# Nanobody design against a Flavobacteriaceae phosphopantetheine attachment site

The target was a phosphopantetheine attachment site from Flavobacteriaceae, with this sequence: MKSEELSVKSHKLWSDVLSNEKINREEDFFDQGGTSLSLIELISKTKEHFSVSLKASDFEEGLSLEIYEGLILKSMNKEPQKVV

The starting nanobody, numbered sequentially like the target and not by an antibody scheme, was: QVQLQESGGGLVQAGGSLRLSCAASGTILSSVVVGWYRQAPGKERELVAGISSEGNTKYADSVKSRFTISRDNAKNTVYLQMNSLKPEDTAVYYCAAFFFEGGLREYWGQGTQVTVSS

The predicted pose of the binder on its target:
Amino acid sequence: MKSEELSVKSHKLWSDVLSNEKINREEDFFDQGGTSLSLIELISKTKEHFSVSLKASDFEEGLSLEIYEGLILKSMNKEPQKVV
Amino acid sequence: QVQLQESGGGLVQAGGSLRLSCAASGTILSSVVVGWYRQAPGKERELVAGISSEGNTKYADSVKSRFTISRDNAKNTVYLQMNSLKPEDTAVYYCAAFFFEGGLREYWGQGTQVTVSS
């Protein structure tokens, strides 16, 4: 998936979940009207749309749209991991 | 130890109704966020309905107005009332409890099959 396509899909998904068409890319999800309910909705829709399972460790330091997109890109570009 | 058990699934004709139950032990469901999820064959698991500790609810667009999530605190049980069922509602339905204090922790039931025949 190209970076521009991801940005469009992610912005729409966050807008829908937060019921807000203006999403600040650097502001945390909860500071933009996110709640525990909208978070579990975001997690579910992320699995539906991107096949990515977000975990608590993925956003311990915050969850902005910019961070979110980074997580999705990392998952989409992953290579098979060698066993250490 | 938190344990969740779904019940109430089964076979029903299109247009029919079912009520799913999620009974819990090891936690108080009124103190956490509870979600009903479903997974149809070949699809990702999706959130169908959620209820917060304050009683606020959210629904997937595909089930809005047909499904109702509710909670009976005396029985420590969360319900999903499913009306006007459609064949596309056929899935395994899961109950999940979410704790947000100290990071996200989630506990899942084993699921109950719902099959809607045309």
């Amino acid at each position: 998936m190209k970076s521009e396509e991801l940005s469009v899909k992610s912005h729409k998904l966050w807008s829908d979940v937060l019921s807000n068409e203006k999403i600040n890319r650097e502001e945390d999800f909860f500071d933009q009207g996110g709640t525990s309910l909208s978070l579990i909705e975001l997690i579910s829709k992320t699995k539906e749309h991107f096949s990515v399972s977000l975990k608590a460790s993925d956003f311990e330091e915050g969850l902005s749209l910019e961070i979110y997109e980074g997580l999705i890109l990392k998952s989409m570009n992953k290579e098979p991991q060698k066993v250490v | 130890q938190v344990q969740l058990q779904e019940s109430g699934g089964g076979l029903v004709q299109a247009g029919g109704s079912l009520r799913l139950s999620c009974a819990a032990s090891g936690t108080i469901l009124s103190s956490v966020v509870v979600g009903w999820y479903r997974q149809a064959p070949g699809k990702e698991r999706e959130l169908v309905a959620g209820i917060s500790s304050e009683g606020n609810t959210k629904y997937a667009d595909s089930v809005k107005s047909r499904f109702t999530i509710s909670r009976d605190n005396a029985k420590n049980t969360v319900y999903l009332q499913m009306n006007s069922l459609k064949p596309e509602d056929t899935a395994v339905y899961y109950c999940a409890a979410f704790f947000f204090e100290g990071g996200l922790r989630e506990y899942w039931g084993q699921g109950t099959q719902v099959t809607v025949s045309s």

All structures and changes in binding described here were computed predictions, not laboratory measurements.

## CDR2, CDR3 and the surface around target Leu37 and Ile40

Trial 1 combined G50D and I51T, and the modelled interface deteriorated sharply. The binder's Gly50 and Ile51, both in CDR2, had only grazed target Leu37, yet the variant could not be placed on the target with confidence. Aspartate may have put a charge where there was little room or water, and threonine may have supported the loop less well than isoleucine. The starting design remained the baseline.

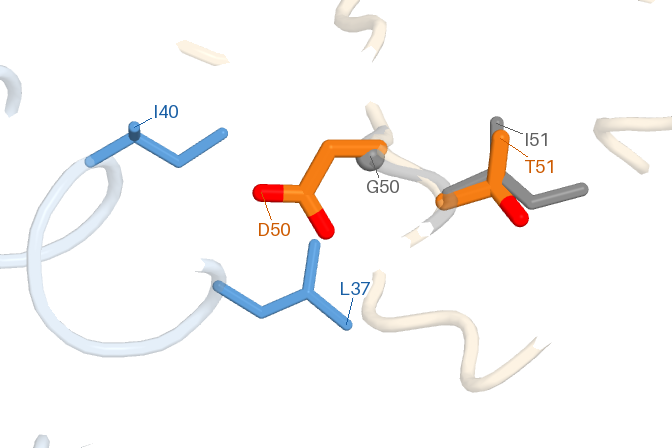
G50D and I51T are overlaid on the earlier pose near target Leu37 and Ile40, with old side chains gray, new ones orange and target residues blue. Only one of the repeated predictions is pictured each time, with dashes for its possible hydrogen bonds; only those that persist from model to model count as bonds in the text.

Trial 2 made the single substitution F98W, and predicted binding was greatly reduced. Phe98, in the binder's CDR3, had rested against target Ile40, whereas the tryptophan variant had no reliable pose. Both side chains are aromatic, so the larger double ring may simply have been a poor fit. Phe98 was retained.

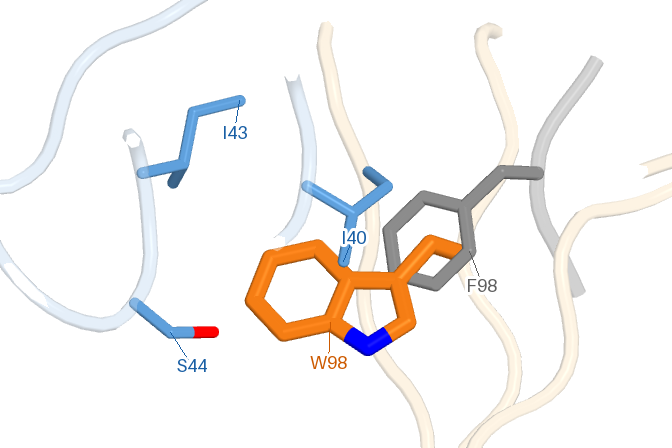
F98W is shown with target Ile40, Ile43 and Ser44.

With K58L, F99D and L104M in trial 3, the modelled interface improved. In the binder's CDR2, Lys58 had contacted target Leu37 and Ser38 and formed a salt bridge with Glu41. Leucine gave up that charge pair but lay against Leu37 and Glu41. In CDR3, Leu104 had reached only target Ala56, while the longer, more flexible methionine also reached Phe59 and Glu60. Binder position 99 made no lasting contact with either side chain.

The pose also moved. Binder Val33 gained contacts with target Ser36 and Leu37, and binder Glu44 left the like-charged target Glu48 for a salt bridge with Lys47. Binder Leu47 lost its contact with target Glu41 and a backbone hydrogen bond to Ser44. Broader nonpolar packing and better charge pairing could both have helped, but no single substitution could be credited. All three entered the baseline.

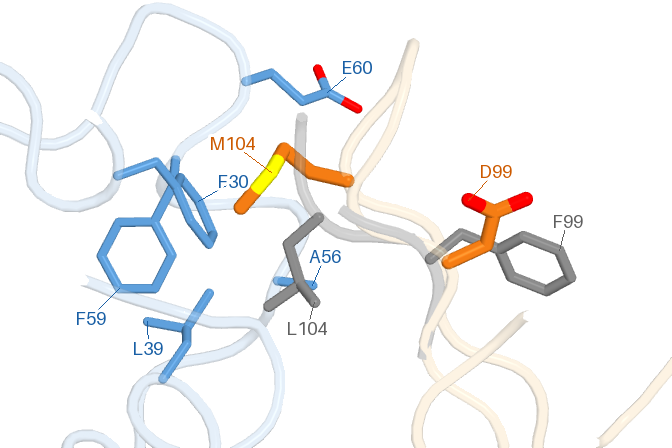
L104M and F99D are shown with target Phe30, Leu39, Ala56, Phe59 and Glu60, the old binder overlaid on the new pose.

Trial 4 tested T57I and left predicted binding essentially unchanged. Threonine and isoleucine at this CDR2 position both just brushed target Leu37, so the extra hydrophobic surface apparently found little to cover. The salt bridge from binder Glu44 to target Lys47 disappeared without an evident cost. The baseline kept Thr57.

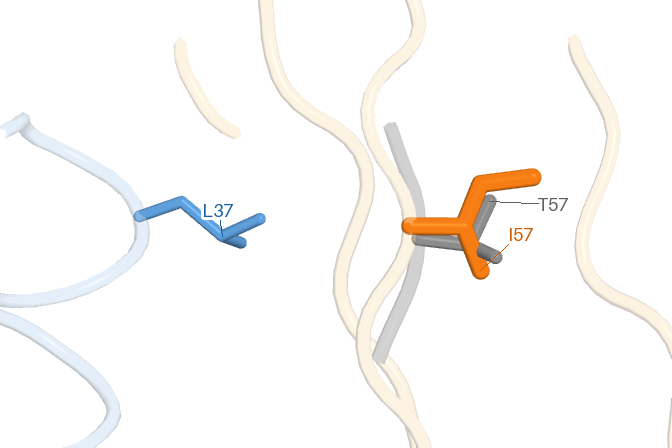
T57I is shown beside target Leu37.

## The three loops, from target Ser36 to Glu60

The trial 5 variant, carrying V33R, M104L and E106F, was predicted to bind far more weakly. In the baseline, Val33 of CDR1 sat against target Ser36, Leu37 and Ile40, a largely nonpolar site likely to suit a long, charged arginine poorly. Binder Glu106 had hydrogen-bonded to the backbone of target Ala56, which a phenylalanine side chain cannot do, and M104L undid an earlier substitution. With no dependable pose to examine, these effects could not be separated, and none of the substitutions was kept.

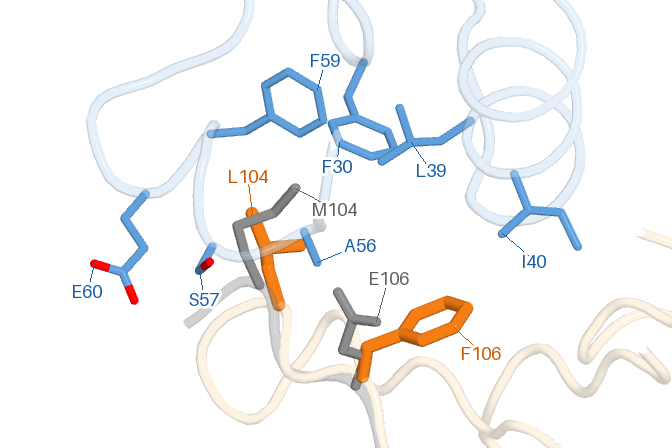
M104L and E106F are overlaid on the earlier pose near target residues including Ala56, Ser57, Phe59 and Glu60.

Trial 6 brought together N56I, L58M and F100N, and the modelled interface deteriorated severely. The binder's Phe100 had spread across target Ser36, Leu39, Ile40 and Ala56, a mostly hydrophobic surface that a small, polar asparagine would cover badly. That was a plausible cause, although binder Asn56 at the edge of target Leu37, and Leu58 against Leu37 and Glu41, changed too. The variant had no convincing placement, and the baseline stood.

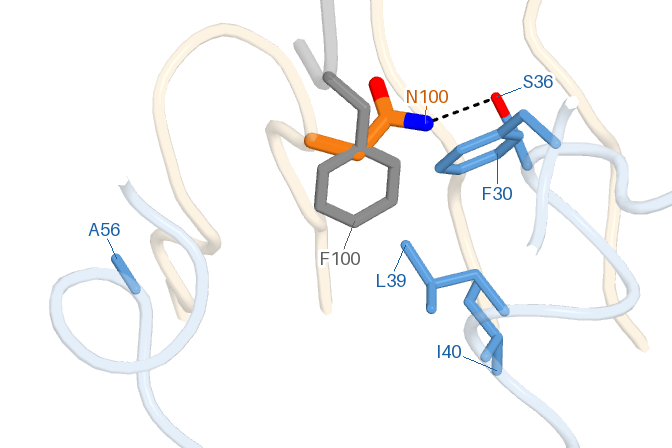
F100N is shown with target Phe30, Ser36, Leu39, Ile40 and Ala56.

After G50K, S52A and G103L in trial 7, predicted binding fell steeply. Binder Gly50 had lightly touched target Leu37 and Ile40, Ser52 had lain against Leu37, and Gly103 had skimmed Glu60. Glycine fits tight spaces and permits unusual backbone bends, so replacing two with large residues may have crowded the interface or reshaped the loops. No trustworthy pose emerged to test that idea, and the variant was set aside.

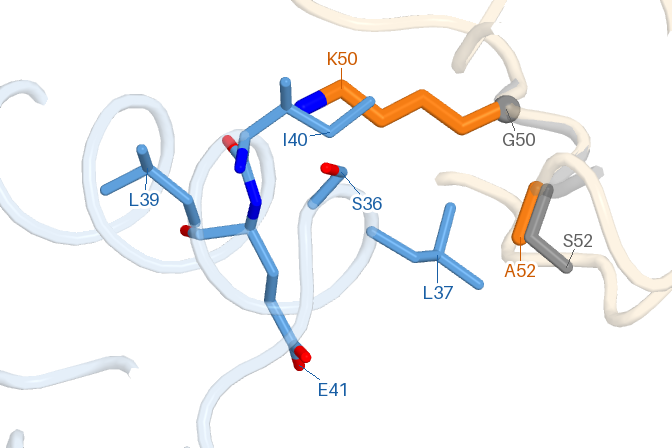
G50K and S52A are overlaid on the earlier pose near target Ser36, Leu37, Leu39, Ile40 and Glu41.

Trial 8 introduced I51W, L58M and F98Y, giving a nanobody predicted to bind much more weakly. Its position on the target was uncertain. Tryptophan added considerable bulk at binder position 51, on the fringe of target Leu37, and tyrosine added a hydroxyl to the ring that had met Ile40. Methionine at binder position 58 had now appeared in two poor variants, but never alone, so its own effect was unknown. The baseline did not change.

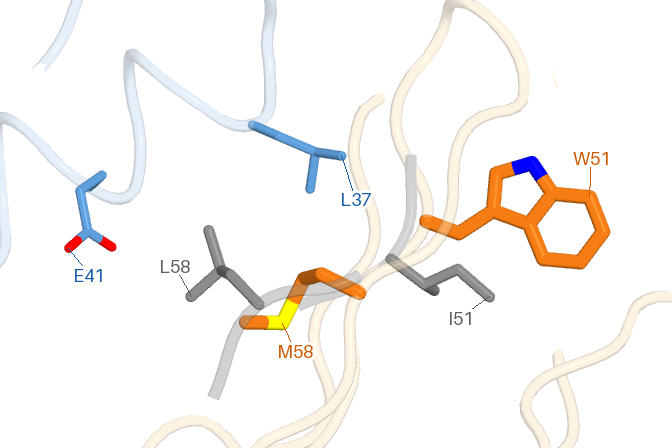
L58M and I51W are shown with target Leu37 and Glu41.

## CDR3 between target Ile40 and Phe59

F98S, the only substitution in trial 9, greatly reduced predicted binding. Serine removed the ring that had covered target Ile40, and no clear pose remained. Since tryptophan alone had also done badly, as had tyrosine in combination, the site seemed to need a nonpolar side chain close to phenylalanine in size and shape. Phe98 stayed.

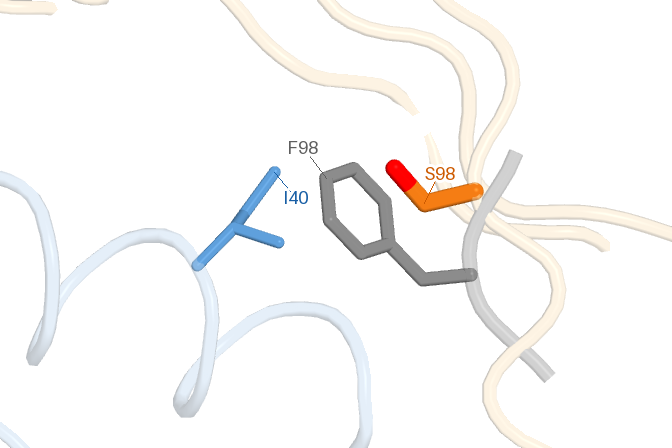
F98S is shown beside target Ile40.

Trial 10 made M104F, and the nanobody was predicted to bind more tightly. Methionine had contacted target Ala56, Phe59 and Glu60. Phenylalanine kept the packing against Phe59 and Glu60, no longer rested on Ala56, and gained a hydrogen bond between its own backbone and that of target Ser57. A rigid ring next to the target's aromatic Phe59 may have seated the loop where the two backbones could pair. Phe104 became part of the baseline.

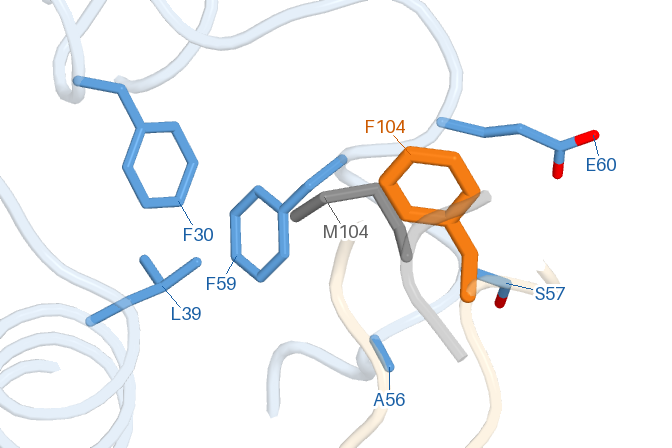
M104F is shown with target Phe30, Leu39, Ala56, Ser57, Phe59 and Glu60.

## CDR2 beside target Thr35 and Leu37

When trial 11 introduced S52P, the modelled interface deteriorated markedly. The binder's Ser52 had contacted target Leu37, but the proline variant could not be positioned reliably. Proline restricts the backbone and lacks an amide hydrogen, so it may have distorted CDR2. It was not adopted.

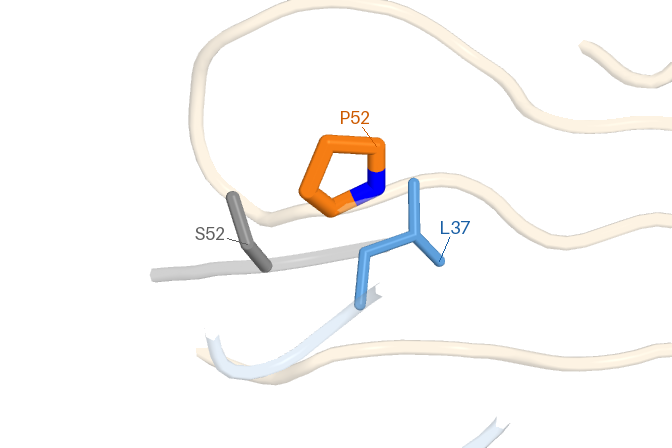
S52P is shown beside target Leu37.

Trial 12 paired S52D with N56R, and predicted binding was improved. Binder Asp52 lay against target Leu37 much as serine had, while Arg56 kept the glancing contact with Leu37 and added another with Thr35. These small differences did not explain the gain. Short polar side chains such as serine and aspartate can stabilize turns, which might be what position 52 needed, but neither substitution was tested alone. Both were carried into the baseline.

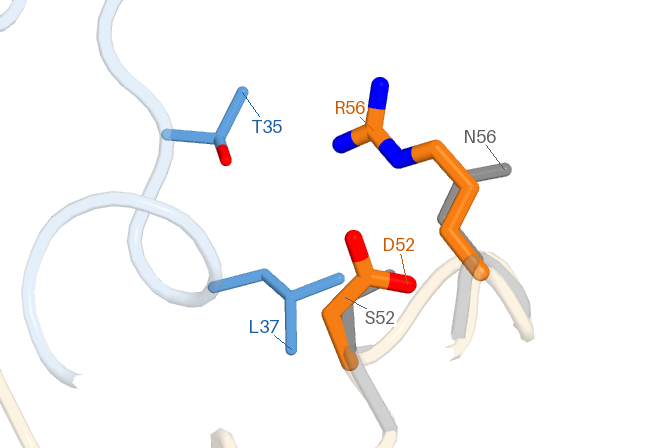
S52D and N56R are shown with target Thr35 and Leu37.

## CDR1 and CDR3 around target Ser36

With V33Y in trial 13, the design was predicted to bind far more weakly. Tyrosine still met target Leu37 and Ile40 but lost valine's contact with Ser36. Elsewhere, binder Phe100 lost a contact it had by then made with target Ile43. Binder Phe104 gained contacts with target Phe30 and Ala56, and binder Arg45 gained a backbone hydrogen bond to target Lys47. The bulky ring probably disturbed a close central fit in a way these additions could not offset. The baseline kept Val33.

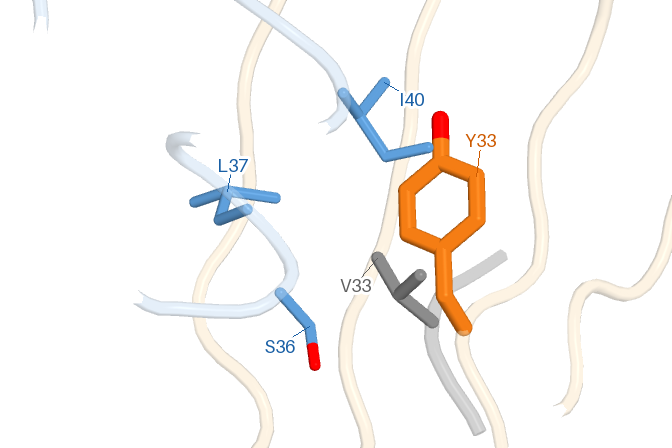
V33Y is shown with target Ser36, Leu37 and Ile40.

Trial 14 changed CDR3 with F100L, F104I and R105Y, and predicted binding was sharply reduced. Binder Phe100 had spanned target Ser36, Leu39, Ile40, Ile43, Ala56 and Phe59, whereas leucine reached only Ser36. Binder Ile104 touched target Ala56 and Phe59 but lacked the Ser57 hydrogen bond and the Glu60 contact. Tyr105 found no steady partner, where arginine had grazed Ala56. The lost packing suggested that hydrophobicity alone could not replace the broad aromatic rings, although the substitutions were not separated. The baseline was retained.

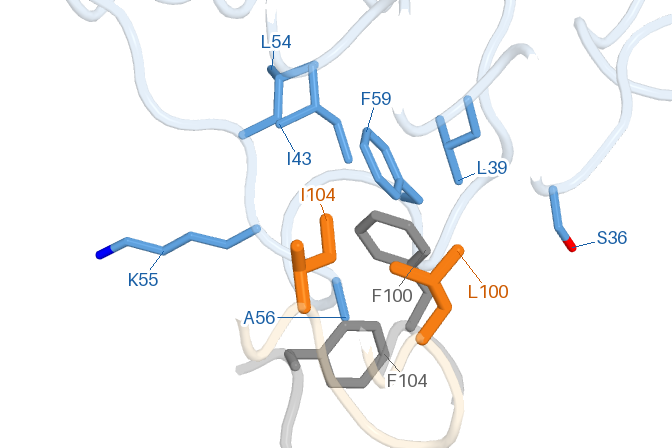
F100L and F104I are shown with target residues including Ser36, Leu39, Ile43, Ala56 and Phe59, the old binder overlaid on the new pose.

V33N and R56H came together in trial 15, where the modelled interface deteriorated badly. Asparagine is not much larger than valine, but it brought a polar amide to the site formed by target Ser36, Leu37 and Ile40, where its hydrogen-bonding needs may have gone unmet. Histidine replaced the binder arginine that had skimmed target Thr35 and Leu37. The pose was too uncertain to apportion the loss, and neither substitution was kept.

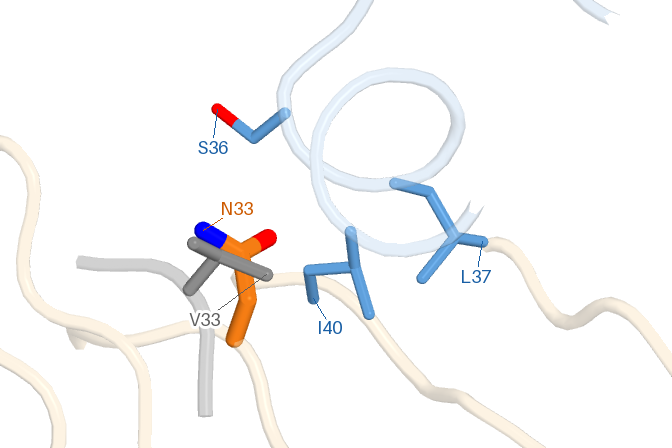
V33N is shown with target Ser36, Leu37 and Ile40.

Trial 16 combined V33M, T57Y and F100L, and predicted binding was again greatly reduced. Methionine kept binder position 33 nonpolar but was longer than valine and lacked its compact branching. Leucine again removed the ring that covered target Leu39, Ile40 and Ile43, while tyrosine added bulk at the margin of Leu37. No pose was credible enough to show which mattered most, and the baseline stood.

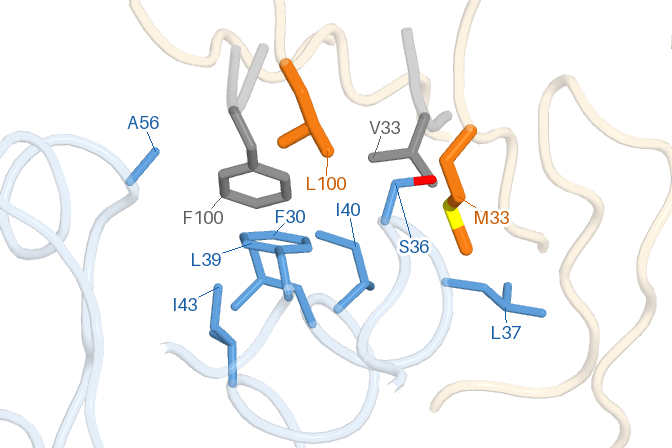
F100L and V33M are shown with target Phe30, Ser36, Leu37, Leu39, Ile40, Ile43 and Ala56.

## The whole interface

The best design was the one from trial 12, which differed from the start by S52D, N56R, K58L, F99D and L104F. It was predicted to bind far more tightly than the starting nanobody, and its interface was modelled with confidence.

Its sequence was: QVQLQESGGGLVQAGGSLRLSCAASGTILSSVVVGWYRQAPGKERELVAGIDSEGRTLYADSVKSRFTISRDNAKNTVYLQMNSLKPEDTAVYYCAAFDFEGGFREYWGQGTQVTVSS

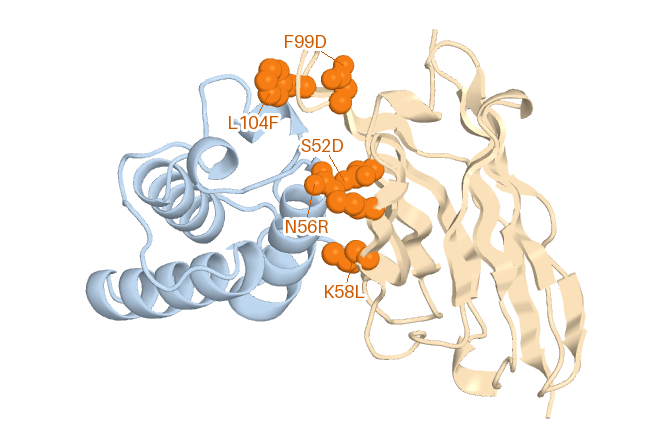
The final complex is shown with the target pale blue, the binder pale orange and the side chains that differ from the start as orange spheres.

The predictions favored close nonpolar cover of the target's helical surface around Leu37, Leu39, Ile40, Ile43 and Phe59. On the binder, that meant compact Val33 against target Ser36, Leu37 and Ile40, Phe98 on Ile40, and Phe100 across the surface from Ser36 to Phe59. Phenylalanine was also preferred at binder position 104, where it packed against target Phe59 and Glu60 while its backbone bonded to Ser57.

Around this core, binder Leu58 and the short, polar Asp52 met target Leu37, and framework Leu47 lay against target Ile40 and Ser44. Binder Glu106 hydrogen-bonded to the backbone of target Ala56. Binder Glu44 paired with target Lys47, although that salt bridge appeared dispensable.

The predictions argued most directly against a bulky ring at binder position 33, a much larger or smaller side chain at 98, and proline at 52. Evidence from combined substitutions also discouraged other replacements for Val33, removing the ring at 100, and putting charged side chains in place of Gly50.